# Fitting a nanobody to a bacterial ester cyclase

A tryptophan sits in a loop of this bacterial ester cyclase, with a phenylalanine, a methionine and several charged side chains for company. Our binder, a 118-residue nanobody, meets this patch with its third binding loop, CDR3, while its other loops and framework cover the neighbouring surface. All structures and binding effects here are computed rather than measured, so they may be mistaken.

Target sequence: MTLKTIATRWIEEIWRPGDLATFFELHAAQFADRSPSDRPADREAYRQSILDLYAAFPDFFTVIDDLVCDEAAGKAAIRWTATGTHQGAFMGIEPTGRVITFHGIEIIRVVEDRIVERWGEWDGLVIYAQLTSSDALR

Starting nanobody: ELQLVESGGGLVQAGGSLTVSCAASGRLISDFHIGWSRQAPGKERELVAVILADGGTYYADTVKGRFTISRDNAKNTLYLQMNSLKPEDTAMYYCAALGVGSFYKVYWGQGTQVTVSG

The two are predicted to dock like this:
């Protein structure tokens, strides 16, 4: 598979409504999440964080806004927009029914058609502001 | 694990002032976006003010010019100075810390009640 194909599958099969059926196909056993976070970096902790997101936003949906591939490095950078309806507890806030929208950038590194690491940045404060009826941080 | 404990709430007359505090333990507050949210009975929780990890501050429009957020990193403590208090400022005030980047976990305190009469 090409880097573009793997990155597209990652967004469409992992970051859209579904059962994560291809998660273990797409992520290497040694996968590490290099993003700043409090959770462990391993593949299972990452998988659980995705399940927690879908518990709060069952309709979570991501679109690719831009995709840049560096074939020699095995890396893809993905700029994305995501939406979801707040239907489960998230950030300690009970369901509000609000639709949230936020943006982010991921970098993934691929070895032998498997994602071995990611670095993702997105603004949790923007999500928090949308869930708390505040315009101050939009 | 980060723990947050609020104090300093109470009953205040309209036009009065009050400072609420949030003592943190387990982690350094300088590693977080940290701030205040409030919830009045029957209303949704509202972001009041936040200090970003890099020191930037933001205020809700409803409190801008009246409230001042500050932190003392050496004491690992967050403050909210509330001036010109109005009855609509009556709420439970919560300290909240949010990790930077793609981190979506929020640490909450138990809250401290502020009641503005008059």
């Amino acid at each position: 598979m090409t880097l573009k194909t793997i990155a597209t599958r990652w967004i469409e099969e992992i970051w859209r409504p579904g059962d994560l059926a291809t998660f273990f196909e797409l992520h290497a056993a040694q996968f590490a999440d290099r993003s700043p976070s409090d959770r462990p970096a391993d593949r299972e902790a990452y998988r659980q964080s995705i399940l927690d997101l879908y518990a709060a936003f069952p309709d979570f949906f991501t679109v690719i806004d831009d995709l840049v591939c560096d074939e020699a490095a095995g890396k893809a950078a993905i700029r994305w927009t995501a939406t979801g309806t707040h239907q489960g507890a998230f950030m300690g806030i009970e369901p509000t029914g609000r639709v949230i929208t936020f943006h982010g950038i991921e970098i993934i590194r691929v070895v032998e058609d498997r994602i071995v690491e990611r670095w993702g940045e997105w603004d949790g404060l923007v999500i928090y502001a949308q869930l708390t009826s505040s315009d101050a941080l939009r | 694990e980060l723990q947050l404990v609020e104090s300093g709430g109470g009953l205040v007359q309209a036009g009065g002032s009050l400072t609420v505090s949030c003592a943190a333990s387990g982690r350094l507050i300088s590693d977080f976006h940290i701030g205040w949210s409030r919830q009045a009975p029957g209303k949704e929780r509202e972001l009041v003010a936040v200090i970003l990890a890099d020191g930037g501050t933001y205020y809700a429009d409803t409190v801008k010019g009246r409230f001042t957020i500050s932190r003392d990193n050496a004491k690992n403590t967050l403050y909210l100075q509330m001036n010109s208090l109005k009855p609509e400022d009556t709420a439970m005030y919560y300290c909240a810390a949010l990790g930077v980047g793609s981190f979506y976990k929020v640490y909450w305190g138990q809250g401290t009640q502020v009641t503005v009469s008059g």

Residues are numbered sequentially along each chain, not by an antibody scheme, and every edit is to the nanobody.

## Round 1: Leu52→Phe

Does Leu52→Phe gain or lose affinity relative to the start? It is predicted to lose affinity. In CDR2, Leu52 only grazes target Leu125. A rigid ring may be harder to accommodate there, but the variant has no reliable modelled pose to check that against. Leucine stays.

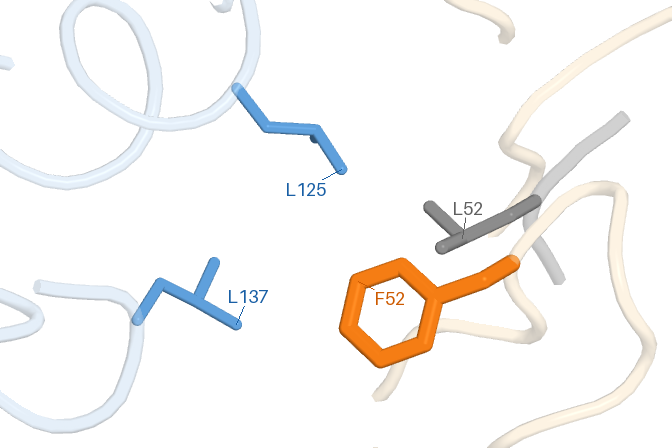
Leu52→Phe, with the old side chain in gray, the new one in orange, and target Leu125 and Leu137 in blue. Each close-up shows one of several predicted models, with close polar atoms joined by dashes; the discussion ignores those that don't recur across predictions.

## Round 2: Val106→Tyr

Would Val106→Tyr be expected to raise or lower binding? Lower it, and by a lot. This CDR3 valine nestles against target Met91 and Tyr128. The variant cannot be placed with confidence, though a plausible reading is that tyrosine is too large for the space. We keep valine.

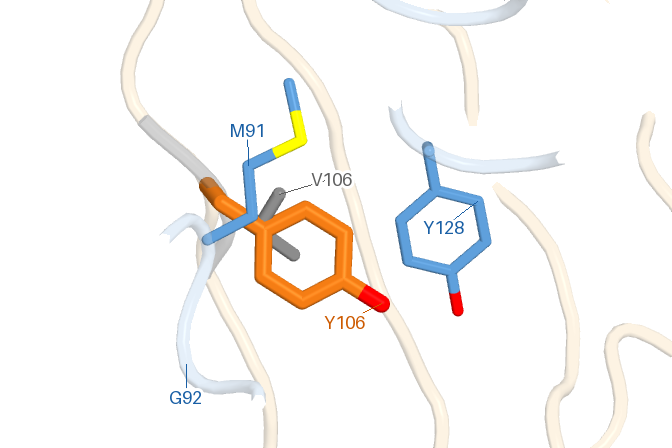
Val106→Tyr laid onto the earlier design's pose, beside target Met91, Gly92 and Tyr128.

## Round 3: Phe103→Val

How does Phe103→Val look for binding? Promising: predicted binding improves. The CDR3 phenylalanine lies against target Ser37 and Asp38, polar partners for a greasy ring, whereas valine just brushes target Pro36, Met91, Trp122 and Gly124.

Next door, binder Ser102 trades a hydrogen bond to the backbone of target Gly120 for a backbone-to-backbone bond with Trp122. The smaller side chain may let the loop settle more comfortably. This becomes the best design so far.

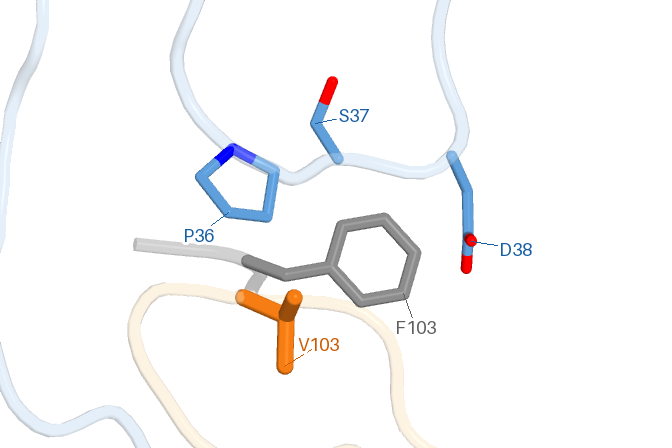
Phe103→Val with target Pro36, Ser37 and Asp38.

## Round 4: Tyr104→Arg

Would Tyr104→Arg be a gain or a loss? A large predicted loss. Tyr104, in CDR3, rests in a hydrophobic cluster of target Leu53, Phe90, Trp122 and Ile127. Arginine keeps the first three contacts and hydrogen-bonds to the backbone of target Ser49, but brings its positive charge close to target Arg39. Binder Ser102 also loses a hydrogen bond to the target's Trp122 backbone. Either cost could contribute, and the edit is set aside.

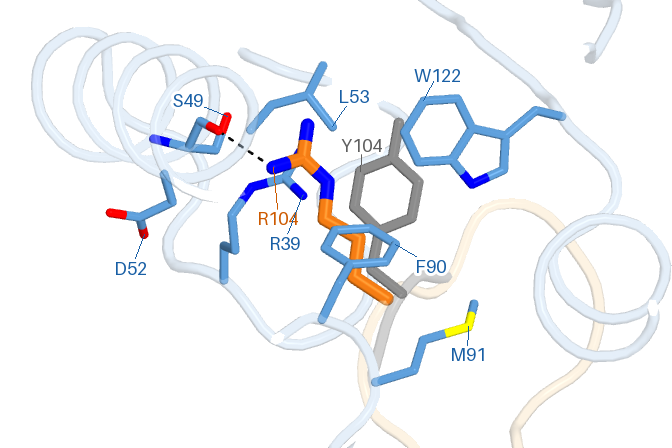
Tyr104→Arg among target Arg39, Ser49, Leu53, Phe90 and Trp122.

## Round 5: Val50→Ile

Does Val50→Ile tend to improve or spoil binding? In the model, it improves it. Both versions of this CDR2 residue lean on target Leu137. With isoleucine, binder Leu52 also settles against target Leu125, although binder Ser37 loses its hydrogen bond to target Tyr128. One extra carbon probably makes this hydrophobic patch snugger. Ile50 joins Val103 in the best design so far.

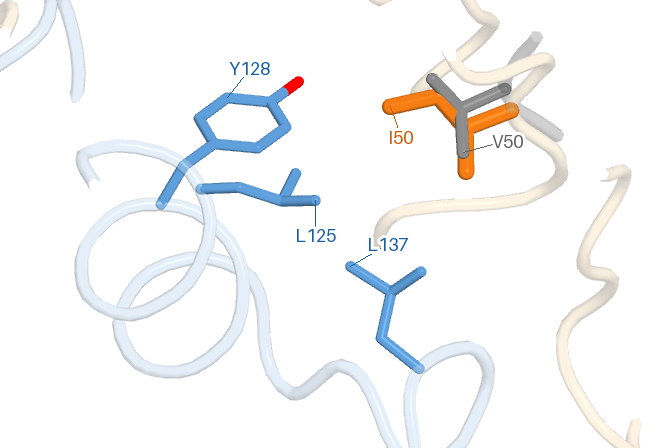
Val50→Ile with target Leu125, Tyr128 and Leu137.

## Round 6: Ser102→Leu

What is the binding outcome of Ser102→Leu? A steep predicted reduction. This CDR3 serine fits against target Glu121 and Trp122 and makes two hydrogen bonds to the latter's backbone. Leucine merely skims target Pro36 and Ser37, and binder Gly101 loses its backbone bond to target Gly124. A bulkier group with no hydroxyl seems to pry the two backbones apart, so serine stays.

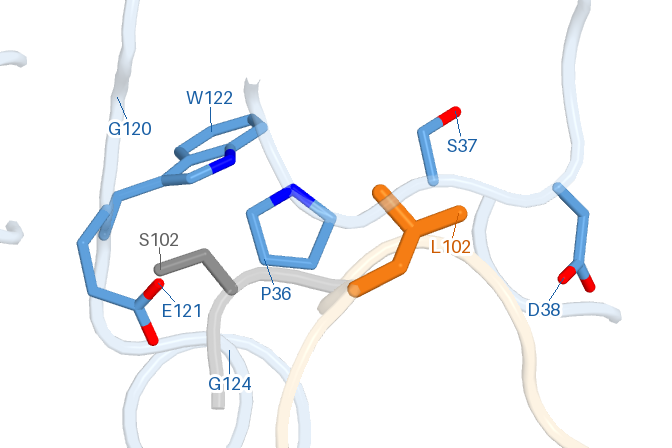
Ser102→Leu with target Pro36, Ser37, Glu121, Trp122 and Gly124.

## Round 7: Tyr104→Gly

Does Tyr104→Gly gain or lose affinity against the best design so far? It is predicted to lose a great deal. The tyrosine now touches target Phe90, Met91, Trp122 and Ile127, and glycine has no side chain to take its place. No dependable pose emerges, but an unfilled hydrophobic cluster and a floppier loop are likely costs. The edit is dropped.

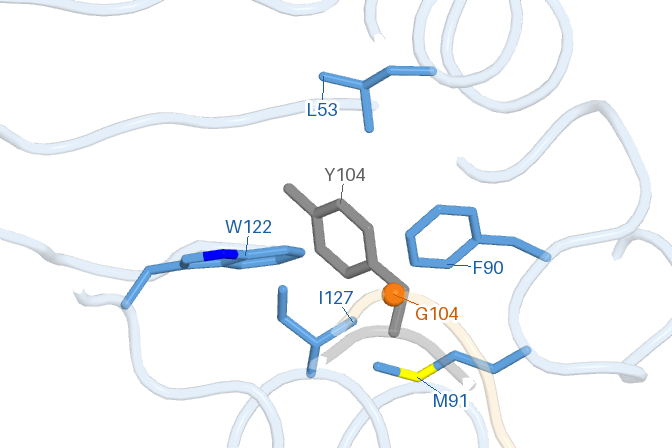
Tyr104→Gly with target Leu53, Phe90, Met91, Trp122 and Ile127.

## Round 8: Val106→Leu + Tyr107→Lys

Should we expect Val106→Leu + Tyr107→Lys to raise or lower binding? Lower it sharply, the prediction says. Before these CDR3 edits, Val106 sits against target Met91 and Tyr128, while Tyr107 hardly reaches target Asp38. Afterwards the pose is uncertain. Crowding at position 106 would agree with round 2, but the blame cannot be divided, and neither edit is kept.

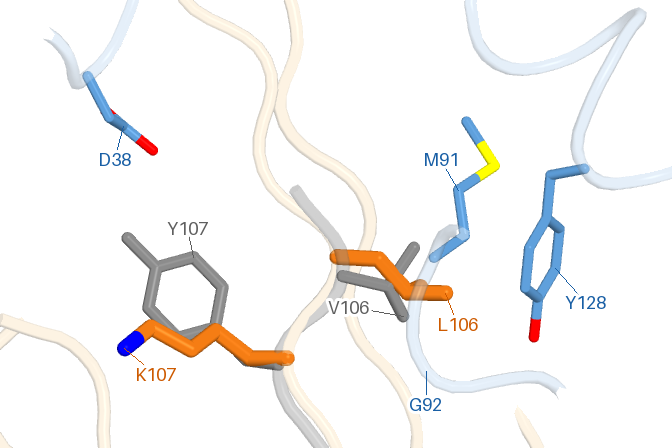
Val106→Leu + Tyr107→Lys laid onto the earlier design's pose, with target Asp38, Met91, Gly92 and Tyr128.

## Round 9: Lys105→Tyr

How does Lys105→Tyr look? Poor: modelled binding deteriorates. The CDR3 lysine makes only glancing contact with target Asp38, while tyrosine lies against it, and binder Ser37 regains its bond to target Tyr128. These added contacts don't explain the decline. Perhaps lysine's positive charge is useful near the aspartate even at a distance. Lysine remains.

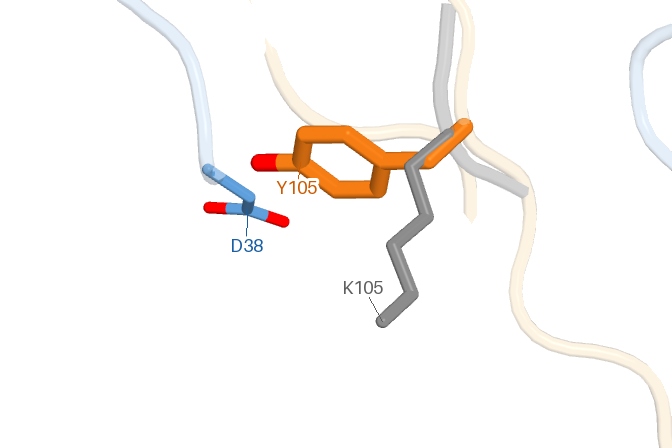
Lys105→Tyr beside target Asp38.

## Round 10: Tyr59→Ser

Is Tyr59→Ser a gain or a loss? Neither, as computed. This CDR2 tyrosine only grazes target Ala136, and serine makes no lasting contact. Binder Ser102 slips off target Glu121 without evident cost. Position 59 appears peripheral, and the best design so far is unchanged.

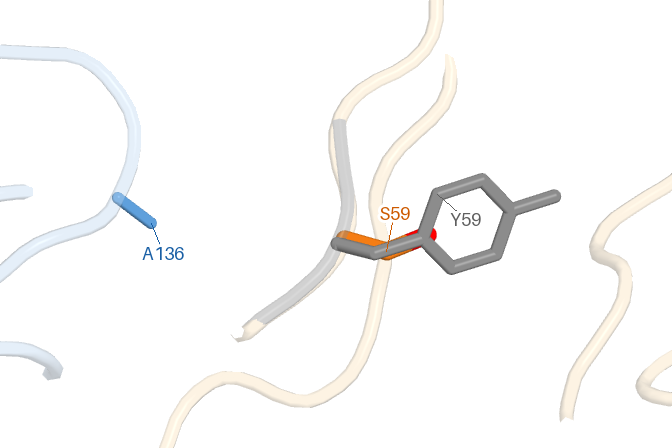
Tyr59→Ser beside target Ala136.

## Round 11: Tyr104→Met

Does Tyr104→Met improve or spoil binding? It seems to do neither in the model. Methionine touches the same target residues as tyrosine: Phe90, Met91, Trp122 and Ile127. Binder Val103 gains contact with target Pro36, while binder Ser102 loses a bond to the target's Trp122 backbone. A flexible hydrophobic chain can apparently stand in for the ring, but with no advantage to it, tyrosine stays.

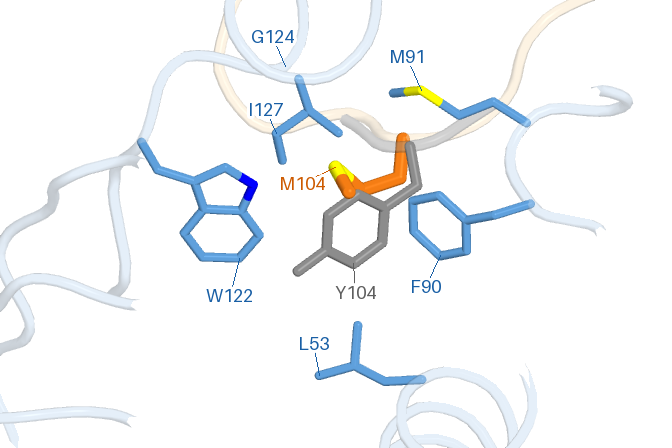
Tyr104→Met with target Phe90, Met91, Trp122 and Ile127.

## Round 12: Tyr59→Thr + Tyr104→Met

What comes of Tyr59→Thr + Tyr104→Met? No meaningful shift in predicted binding. Threonine gives up the faint contact with target Ala136, and methionine holds on to target Phe90, Met91 and Trp122, though not Ile127. That agrees with the previous two rounds, and neither edit is carried forward.

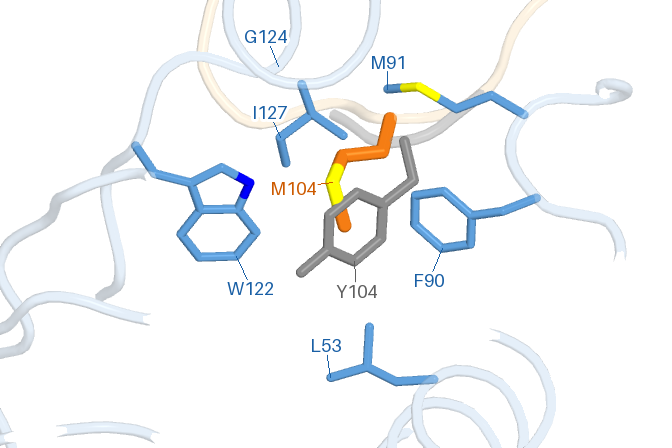
The Tyr104→Met edit of this pair, with target Phe90, Met91, Trp122 and Ile127.

## Round 13: Tyr58→Glu + Tyr104→Arg

Does Tyr58→Glu + Tyr104→Arg gain or lose affinity? It is predicted to gain. In CDR2, Tyr58 contacts target Ala136 and Leu137, and glutamate retains only Leu137. Arg104 again reaches target Leu53, Phe90 and Trp122 and bonds to the Ser49 backbone, still close to the positive Arg39. In the binder's framework, Leu47 and Asp61 form new backbone hydrogen bonds to target Ser134 and Asp135, respectively.

Arginine alone fares badly in round 4, before Ile50 is present, so context seems to matter. The new framework bonds may help, but Glu58 is never tried alone and neither edit can claim the credit. Both enter the best design so far.

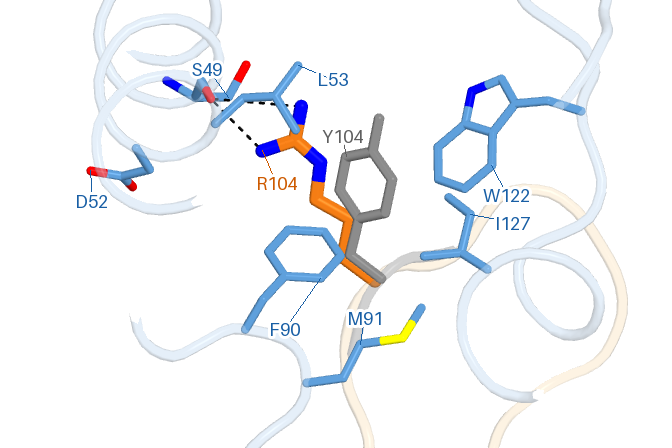
The Tyr104→Arg edit of this pair, with target Ser49, Leu53, Phe90 and Trp122.

## Round 14: Gly101→Pro

Would Gly101→Pro be expected to raise or lower binding? Lower it, and severely. This CDR3 glycine bonds backbone to backbone with target Gly124, whereas proline makes no steady contact. Binder Ser102 loses its backbone pairing with target Trp122, and binder Leu98 leaves target Leu125. Proline lacks an amide hydrogen and restricts the backbone, which probably disrupts the loop's fit. Glycine stays.

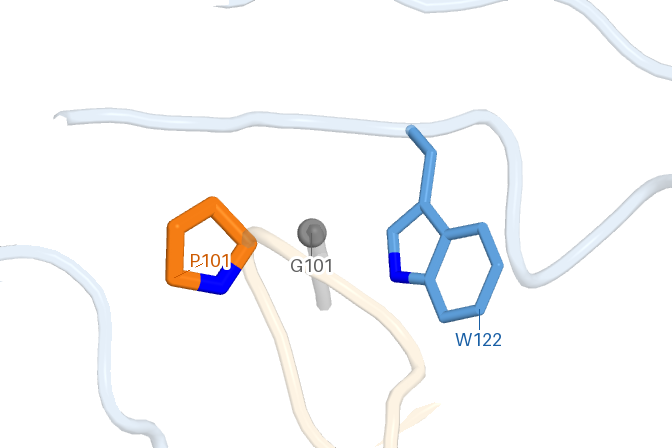
Gly101→Pro beside target Trp122.

## Round 15: Ser102→Asp

How does Ser102→Asp look for binding? Very poor, with a large predicted drop. Aspartate makes a salt bridge to target Arg118 and still touches and hydrogen-bonds to Trp122, but serine's two bonds to that residue's backbone are gone. The ion pair apparently cannot repay that loss, or the cost of drawing a carboxylate out of water. We keep serine.

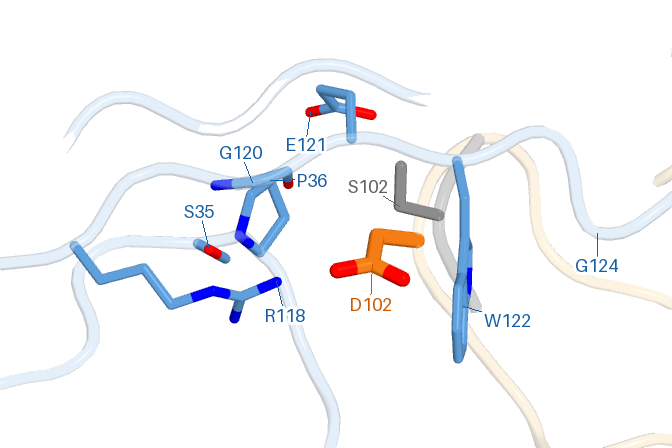
Ser102→Asp with target Arg118, Glu121 and Trp122.

## Round 16: Gly101→Ala + Lys105→Val

Would Gly101→Ala + Lys105→Val be a gain or a loss? A heavy loss, as modelled. Alanine meets target Pro36 instead of bonding to Gly124, and valine gives up lysine's light touch on target Asp38. Binder Ser102 loses both bonds to target Trp122. Even a methyl group at position 101 may unsettle the loop, though removing the lysine could also matter. Both edits are dropped.

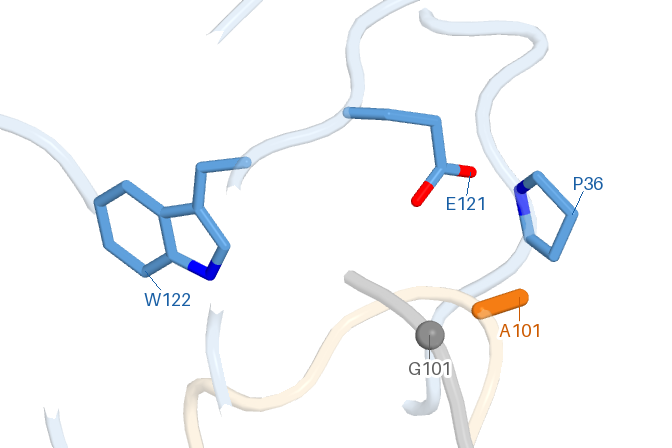
The Gly101→Ala edit of this pair, with target Pro36, Glu121 and Trp122.

## Round 17: Gly101→His

Does Gly101→His tend to improve or spoil binding? It is predicted to spoil it. Histidine lies against target Glu121 and hydrogen-bonds to it, which may soften the blow compared with proline. Yet the bond to target Gly124 disappears, as do binder Ser102's bonds to target Trp122 and binder Leu98's contact with target Leu125. Glycine is retained.

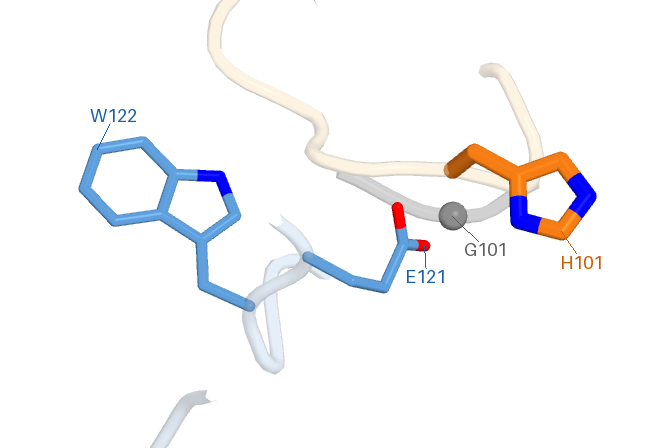
Gly101→His with target Glu121 and Trp122.

## What this target wants

The best design overall comes from round 13 and carries Val50→Ile + Tyr58→Glu + Phe103→Val + Tyr104→Arg. It is predicted to bind far better than the start, with a confidently modelled interface.

Final nanobody: ELQLVESGGGLVQAGGSLTVSCAASGRLISDFHIGWSRQAPGKERELVAIILADGGTEYADTVKGRFTISRDNAKNTLYLQMNSLKPEDTAMYYCAALGVGSVRKVYWGQGTQVTVSG

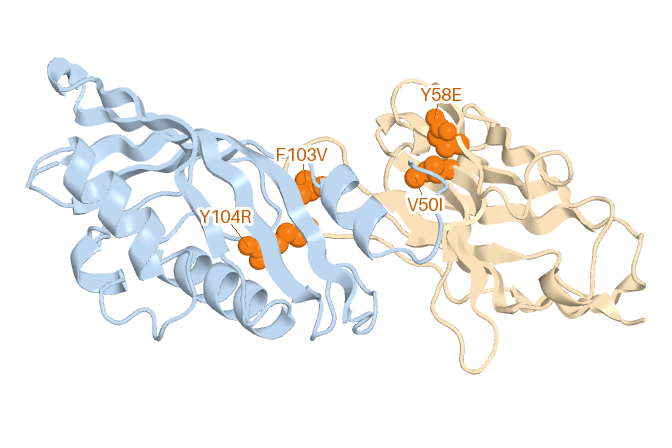
The whole final complex, with the target in pale blue, the binder in pale orange and side chains that differ from the start as orange spheres.

The predictions favor a CDR3 that lies backbone to backbone with the target, with binder Gly101 and Ser102 paired to target Gly124 and Trp122. Every larger replacement tried at those two positions disturbs the pairing, even when it adds a salt bridge or hydrogen bond. Further along the binder, they favor valine over phenylalanine at 103, lysine at 105, and a compact valine at 106 against target Met91 and Tyr128.

Binder position 104 appears to need a side chain long enough to cover target Phe90 and Trp122. Tyrosine and methionine do about equally well, glycine does badly, and arginine is favored only in the design that also has Glu58 and Ile50.

Outside CDR3, the predictions favor binder Ile50 against target Leu137 and leucine over phenylalanine at binder position 52, while 59 tolerates small polar residues. The framework shares the modelled interface: its Glu44 pairs with target Arg98, its Leu47 and Asp61 hold the target's tail, and its Trp108 bonds to the backbone of target Met91. Above all, the predictions argue against emptying position 104, enlarging 106, or trading CDR3's backbone bonds for new side-chain contacts.